Side-chain swaps in a minibinder against bacterial acylphosphatase

The target was a bacterial acylphosphatase.

Target sequence: MSAERLRRVHGVVHGFVQGVGFRAYARRQAATCGVSGWVRNRADGAVEFCAEGSVTAVEEYLTAMRRGPGYSEVEQVAVLKDEFIELPSGNGFEIRF

Starting binder sequence: MKKIIKKGNKELIVEYKIDEDEKILEVEVEQREPGKEPKYLSIYINGNEVSAALFSGDKYLYKRYKLKEIPYEEALDKYIEEFVKLLDKLDQ

In silico complex, binder last:
């Protein structure tokens, strides 16, 4: 079994996504999927995130971002950057304000 | 801003932002307890509306209220106390 490549995604979640616990949901999903990165609320009402991990872990995380917590309504996950990386840029997952 | 609150065997890690000019309060709480998975509380105030999202394992609870006339710092402590009690009820 070969090691998976590392992947980093920078994205924005649009919809009814603020004030529903999306950032806490994102942090929980990051722990479950095994990704590191961050999440923040944007002034325009969207949720912005960065997720980094194995290709599989990042794909699972993107699936979770498209779903959102139960009272959210995710209309779009816009991927601004999606790249393979050779070295991790950090560890852990933070909520940025 | 960040603070840590210890109550018995529980530890609450509280991260928050207060913007009184925009009438925004954002609070994220992680409640840690030995031998249990963490519980999470998000409180969001925007204008005159308060919303809270609570997570415990697979359970998710969402509440909305109208903001009462209290200072945002006083609102922070009061809403944390109220919603931590709800986190305990989610275990029932």
């Amino acid at each position: 079994m070969s090691a998976e490549r590392l992947r980093r995604v920078h994205g924005v979640v649009h919809g009814f996504v603020q004030g529903v616990g999306f950032r806490a949901y994102a942090r929980r999903q990051a722990a479950t999927c095994g990704v590191s990165g961050w999440v923040r609320n944007r002034a325009d009402g969207a949720v912005e995130f960065c997720a980094e991990g194995s290709v599989t872990a990042v794909e699972e995380y993107l699936t979770a971002m498209r779903r959102g917590p139960g009272y959210s309504e995710v209309e779009q996950v816009a991927v601004l950057k999606d790249e393979f990386i050779e070295l991790p840029s950090g560890n852990g997952f933070e909520i940025r304000f | 801003m960040k603070k840590i609150i210890k109550k018995g065997n529980k530890e609450l890690i509280v991260e928050y932002k207060i913007d009184e000019d925009e009438k925004i309060l954002e609070v994220e709480v992680e409640q840690r307890e030995p031998g249990k998975e963490p519980k999470y509380l998000s409180i969001y105030i925007n204008g005159n509306e308060v919303s809270a999202a609570l997570f415990s394992g697979d359970k998710y609870l969402y509440k909305r209220y109208k903001l009462k006339e209290i200072p945002y710092e006083e609102a922070l402590d009061k809403y944390i106390e109220e919603f931590v009690k709800l986190l305990d009820k989610l275990d029932q």

All structures and effects on binding described here were computed, and none was measured.

The first design carried Glu26→Trp, on strand 3 of the binder, where the glutamate formed a salt bridge with target Arg23 and lay against target Phe97. The variant looked like a worse binder in the prediction than the baseline, the best design so far, which here was the starting sequence. Tryptophan touched both residues and reached target Asn41, but the salt bridge was gone, and binder Phe55 lost contact with target Gly21. The extra surface probably could not make up for the missing charge pair.

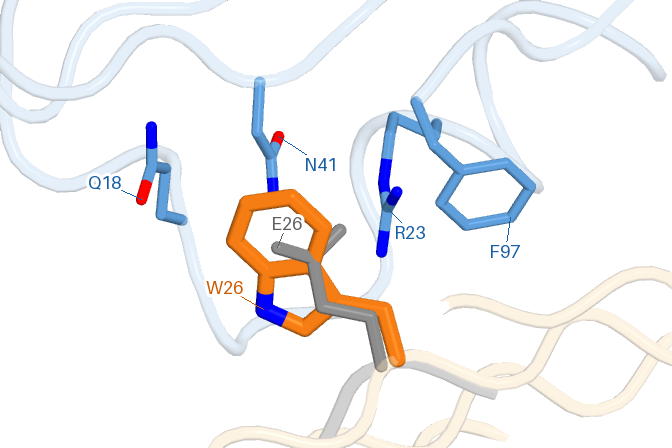
Glu26→Trp beside target Arg23, Asn41 and Phe97, with the old side chain in gray, the new one in orange and target residues in blue. Each close-up shows one of several predicted models, with close polar atoms joined by dashes; the text goes by what most predictions agree on, which may be fewer bonds.

Glu28→Ile changed another strand 3 glutamate, which also paired with target Arg23 and rested on target Ile95 and Phe97. Following the swap, the binder was predicted to bind about as tightly as the baseline, which stayed in place. Isoleucine touched all three residues without the salt bridge, while target Arg27 gained a salt bridge to binder Glu30 and a contact with binder Tyr40. Hydrophobic packing and these new contacts may have offset the lost charge.

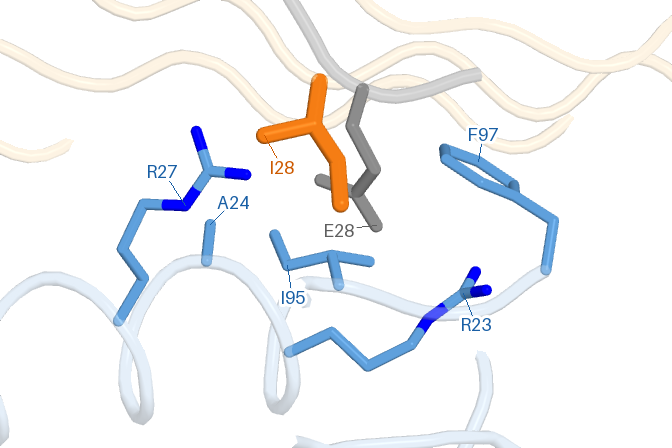
Glu28→Ile with target Arg23, Arg27, Ile95 and Phe97.

On strand 2, Glu15→Met replaced a residue that formed a salt bridge with target Arg27 and touched target Phe97. With methionine installed, the design was expected to be a roughly equivalent binder, and the swap was not kept. Met15 still met Phe97, and binder Tyr40 now touched Arg27. The salt bridge here seemed dispensable, perhaps because a flexible side chain of similar length preserved the packing.

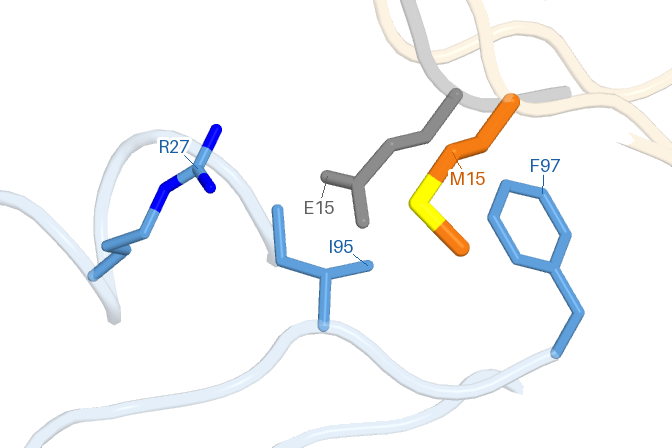
Glu15→Met with target Arg27, Ile95 and Phe97.

Tyr40→Glu put an acid on strand 4, where the tyrosine ring had leaned on target Arg28. The computed result was an improvement on the baseline, and this design took its place. Glu40 stayed against Arg28 and formed salt bridges with both it and target Arg27. A carboxylate likely suited these adjacent positive charges better than a neutral ring did.

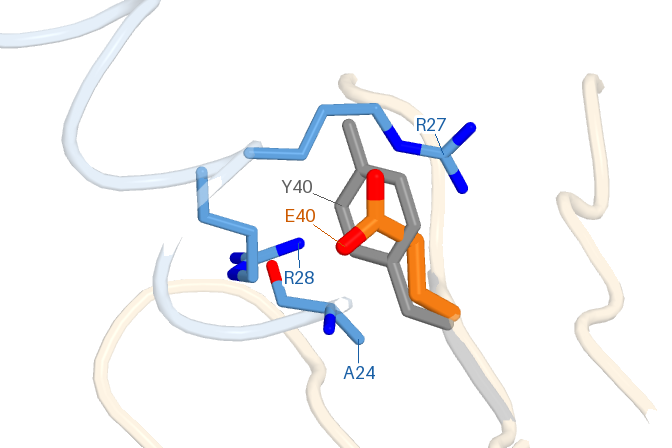
Tyr40→Glu with target Ala24, Arg27 and Arg28.

Glu26→Arg reversed the charge of a binder residue that paired with target Arg23 and touched target Phe97. In the modelling, this variant looked like a far worse binder than the baseline. It could not be placed reliably on the target, so no new contacts could be read. Repulsion from Arg23 was a plausible cause, and together with the tryptophan result it suggested that position 26 needed its negative charge.

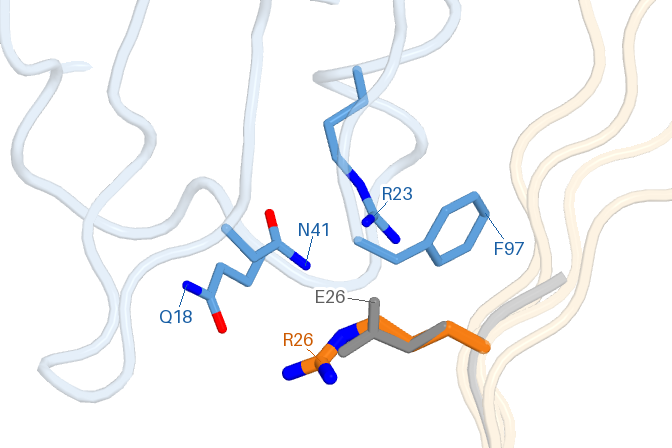
Glu26→Arg laid onto the earlier design's pose, with target Arg23, Asn41 and Phe97.

Ser42→Gln lengthened a strand 4 residue that only grazed target Gly21 and Ala24. Following this swap, the binder was predicted to bind far less tightly. Glutamine lay against Gly21 and made a hydrogen bond to its backbone, so the contacts alone did not explain the loss. There may have been too little room for a longer side chain so close to the target backbone.

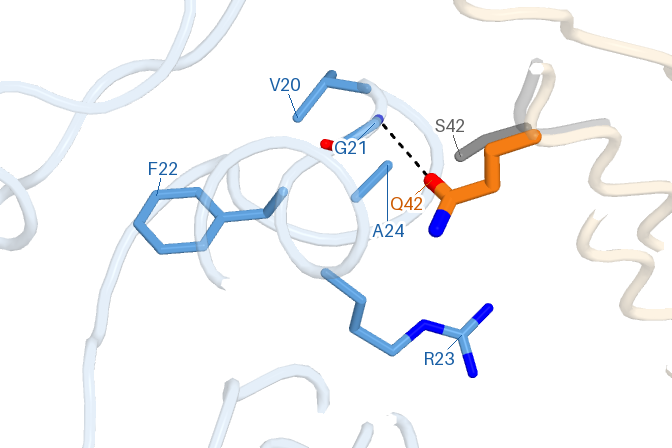
Ser42→Gln with the target stretch from Val20 to Ala24.

The next design combined Tyr16→Leu/Phe55→Val/Tyr60→Phe. Tyr16, on strand 2, hardly reached target Phe97. Phe55, on strand 5, sat among target Gly21, Ala24, Tyr25, Arg28 and Pro69. Tyr60, on strand 6, hydrogen-bonded to the backbone of target Val20 and covered target Pro69, Gly70 and Tyr71. With all three swaps installed, the design was expected to be a far inferior binder. No dependable bound arrangement emerged. Losing both the Phe55 ring and the Tyr60 hydroxyl was a likely cause, though the effects could not be separated here.

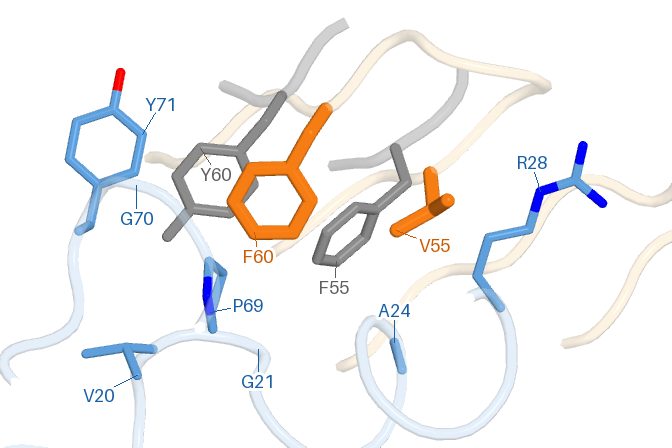
Tyr60→Phe and Phe55→Val with target Val20, Gly21, Ala24, Arg28, Pro69 and Tyr71.

Tyr60→Phe was then tried alone, removing just the hydroxyl that bonded to the backbone of target Val20. The prediction was a regression from the baseline. The ring still covered target Pro69, Gly70 and Tyr71, but the hydrogen bond disappeared, as did the salt bridge from binder Glu40 to target Arg28. The hydroxyl probably helped to seat the binder, since a backbone hydrogen bond constrains geometry more than ring packing does.

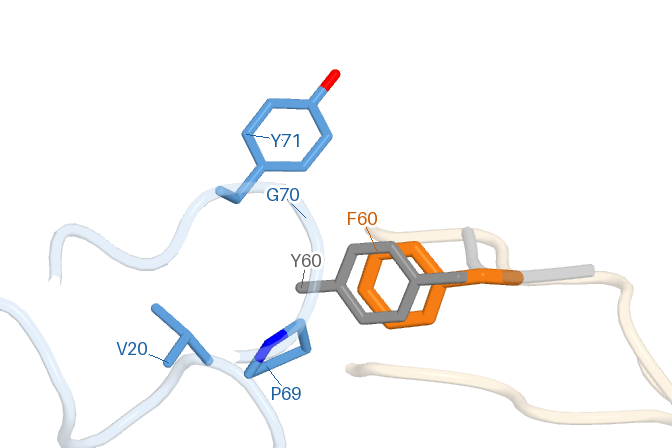
Tyr60→Phe with target Val20, Pro69, Gly70 and Tyr71.

Tyr16→Trp/Tyr44→Phe/Tyr60→Phe exchanged three binder tyrosines for other aromatics. Tyr16 skimmed target Phe97, Tyr44 on strand 4 rested on target Gly19, and Tyr60 bridged target Val20 and the Pro69 to Tyr71 loop. The modelled variant looked like a worse binder than the baseline. Trp16 and Phe44 touched what their predecessors had, while Phe60 lost the Val20 hydrogen bond and the Pro69 contact, and binder Glu40 again lost its salt bridge to target Arg28. Since Tyr60→Phe had been unfavorable alone, it may have accounted for this result too.

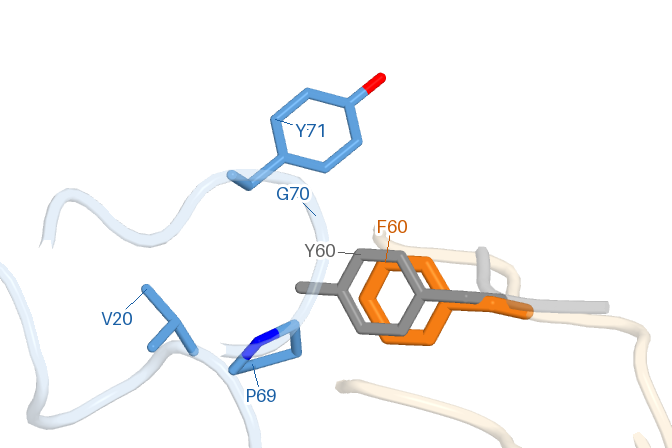
The Tyr60→Phe swap of this combination, with target Val20, Pro69, Gly70 and Tyr71.

Tyr44→Arg/Gly57→Asp/Tyr60→Gly altered the ring on target Gly19, a loop glycine whose backbone hydrogen-bonded to target Arg28, and the tyrosine bonded to target Val20. Following these swaps, the binder was predicted to bind much less tightly, and its position on the target was left uncertain. Removing the whole Tyr60 side chain was a plausible cause, but either new charge could also have contributed.

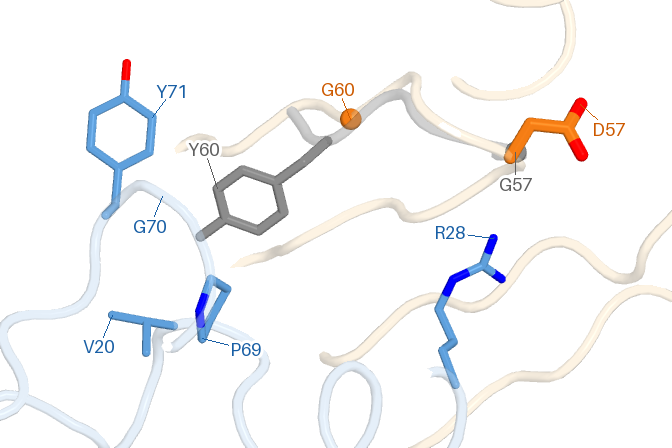
Tyr60→Gly and Gly57→Asp laid onto the earlier design's pose, with target Val20, Arg28 and Pro69 to Tyr71.

Ser56→Gln enlarged a strand 5 residue that made only glancing contact with target Arg28. With glutamine installed, the design was expected to be an inferior binder. The longer side chain engaged Arg28 no more than serine had, and the contacts offered no explanation for the decline.

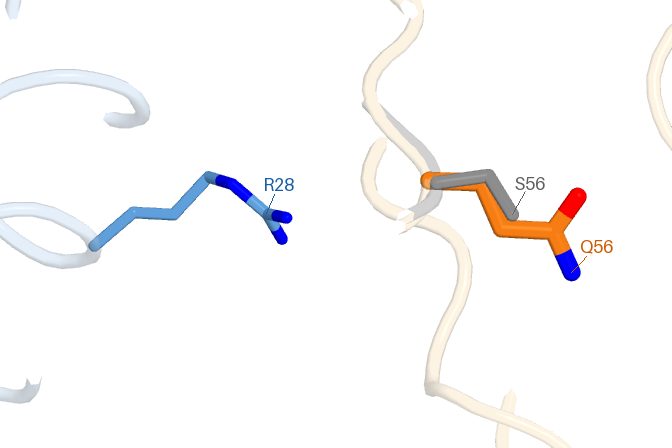
Ser56→Gln with target Arg28.

Lys63→Ile changed a strand 6 residue that had no consistent contact with the target. The calculation showed essentially no change from the baseline, and lysine was retained. Isoleucine also made no lasting contact, which was probably why trading a charged side chain for a hydrophobic one mattered so little.

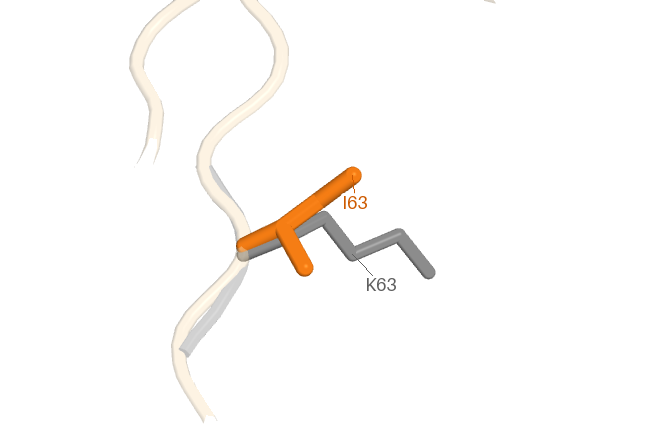
Lys63→Ile, with no target residue near enough to be drawn.

Ser51→Thr/Tyr62→Trp/Ile70→Met came next. Ser51, on strand 5, hydrogen-bonded to the backbone of target Gly19. Tyr62, on strand 6, lay against target Val20 and Tyr71, though the baseline lacked the bond it had made to Gly19 in the starting design. Ile70, in a binder loop, had no regular partner on the target. The variant looked like a better binder in the prediction and became the baseline, with all three swaps carried forward.

Thr51 kept the Gly19 bond, and Met70 remained uninvolved. Trp62 held on to Val20 and Tyr71, reached target Phe16 and bonded to the Gly19 backbone, while binder Tyr44 gained a hydrogen bond to target Gln18. The larger ring may have fitted this target loop better, and threonine, which favors strands, may have steadied the sheet, but no swap could be credited individually.

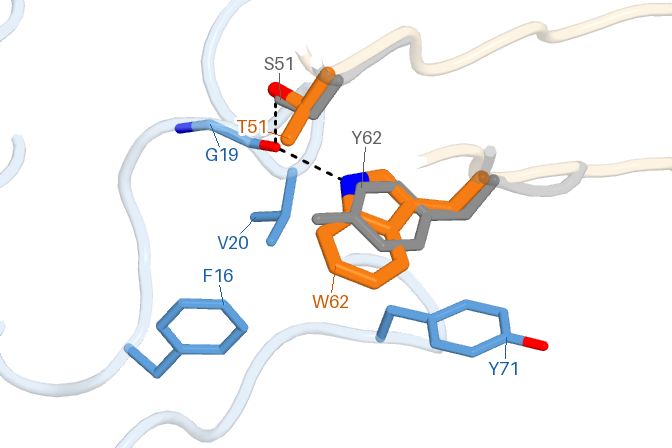
Tyr62→Trp and Ser51→Thr with target Phe16, Gly19, Val20 and Tyr71.

Glu15→Phe returned to the strand 2 glutamate that paired with target Arg27 and touched target Phe97. Following the swap, the binder was predicted to bind less tightly than the baseline. Phenylalanine kept the Phe97 contact and gave up the salt bridge. Methionine had done the same without apparent cost on an earlier baseline, so the rigid, bulky ring may have been more of a problem than the missing charge.

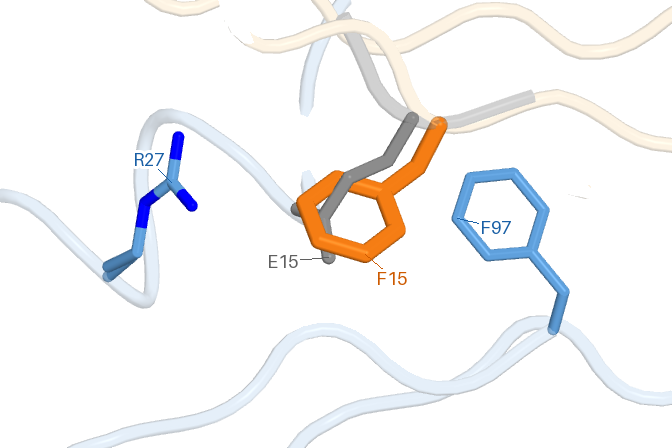
Glu15→Phe with target Arg27 and Phe97.

Glu28→Ala shortened the strand 3 side chain that paired with target Arg23 and rested on target Ile95 and Phe97. With alanine installed, the design was expected to be a far inferior binder. Ala28 made no salt bridge and scarcely reached Ile95 or Phe97. Binder Tyr44 also lost its bond to target Gln18, although the backbone of binder Pro38 gained one to target Arg28. Because isoleucine had been tolerated, the position seemed able to spare its charge only if enough bulk remained for packing.

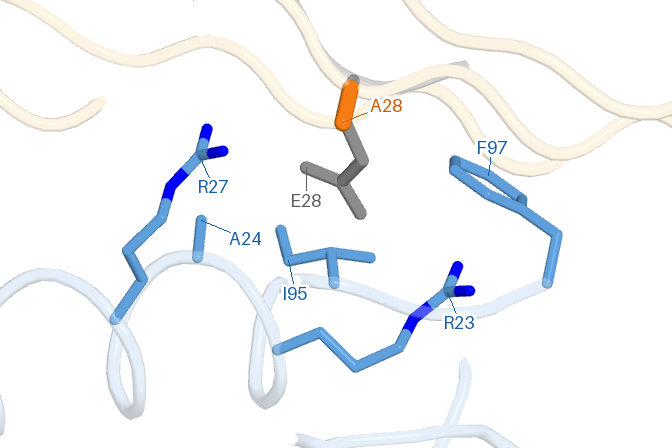
Glu28→Ala with target Arg23, Ile95 and Phe97.

Tyr60→Ile put a branched aliphatic residue in place of the tyrosine that bonded to target Val20 and covered target Pro69 to Tyr71. The computed outcome was a large regression from the baseline, and the complex could not be modelled with any certainty. Isoleucine has neither the hydroxyl nor the flat ring. Phenylalanine had cost less, which suggested that both features contributed.

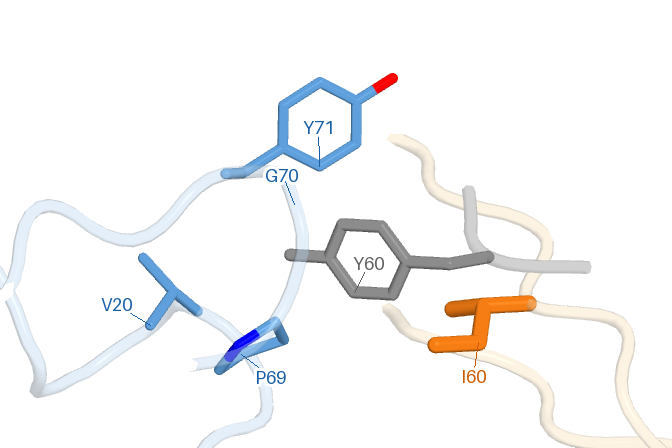
Tyr60→Ile with target Val20, Pro69, Gly70 and Tyr71.

Phe55→Gly removed the strand 5 ring that sat among target Gly21, Ala24, Tyr25, Arg28 and Pro69. The variant looked like a far worse binder than the baseline in the prediction. Glycine only brushed Arg28, and the contacts from binder Tyr44 to target Gln18 and from binder Trp62 to target Phe16 vanished too. The swap probably left a gap in the middle of the interface, and glycine's flexibility may also have loosened the strand.

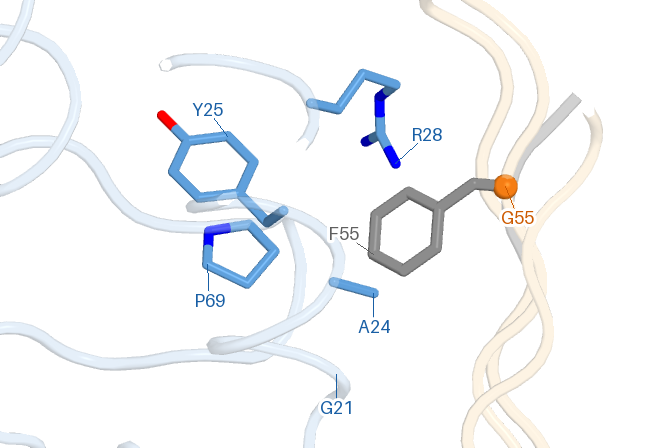
Phe55→Gly with target Gly21, Ala24, Tyr25, Arg28 and Pro69.

Trp62→Phe reduced the strand 6 ring that touched target Phe16, Val20 and Tyr71 and bonded to the backbone of target Gly19. Following the swap, the binder was predicted to bind about as tightly as the baseline, and tryptophan stayed. Phe62 kept only the Val20 and Tyr71 contacts. These seemed sufficient, which cast doubt on the Phe16 contact and the Gly19 bond as explanations for the earlier triple swap's gain.

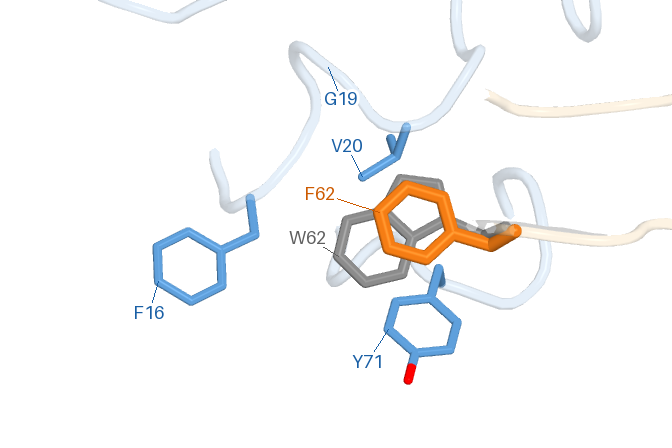
Trp62→Phe with target Phe16, Gly19, Val20 and Tyr71.

The best design overall carried Tyr40→Glu/Ser51→Thr/Tyr62→Trp/Ile70→Met. It was predicted to be a far better binder than the starting design, and its interface was modelled with confidence.

Final binder sequence: MKKIIKKGNKELIVEYKIDEDEKILEVEVEQREPGKEPKELSIYINGNEVTAALFSGDKYLWKRYKLKEMPYEEALDKYIEEFVKLLDKLDQ

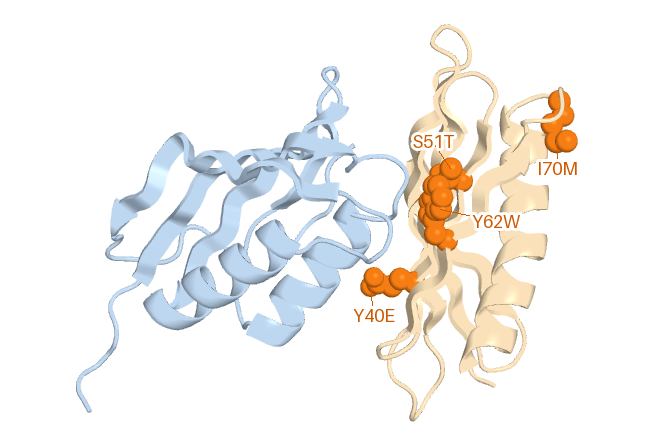
The whole final complex, with the target in pale blue, the binder in pale orange and the side chains that differ from the start as orange spheres.

Taken together, the predictions favored a binder sheet with an aromatic patch beside an acidic one. The aromatic patch relied on Phe55 against the target helix and Pro69, and on Tyr60, with its ring on the target's Pro69 to Tyr71 loop and its hydroxyl on the Val20 backbone. At binder position 62, tryptophan and phenylalanine served about equally against target Val20 and Tyr71. Binder Tyr44, Thr51 and the Gly57 backbone supplied hydrogen bonds to target Gln18, Gly19 and Arg28 respectively, though none of these positions was varied alone.

Opposite the target's arginines, the predictions favored glutamate at binder position 26, for Arg23, and at position 40, which in the final design paired with Arg27 and lay against Arg28. Binder position 28 needed enough side chain to reach target Ile95 and Phe97, as glutamate and isoleucine did, and position 15 accepted glutamate or methionine. The changes they disfavored were shrinking binder residues 28 or 55, replacing Tyr60, putting tryptophan or arginine at 26, putting phenylalanine at 15, and lengthening Ser42 or Ser56 to glutamine.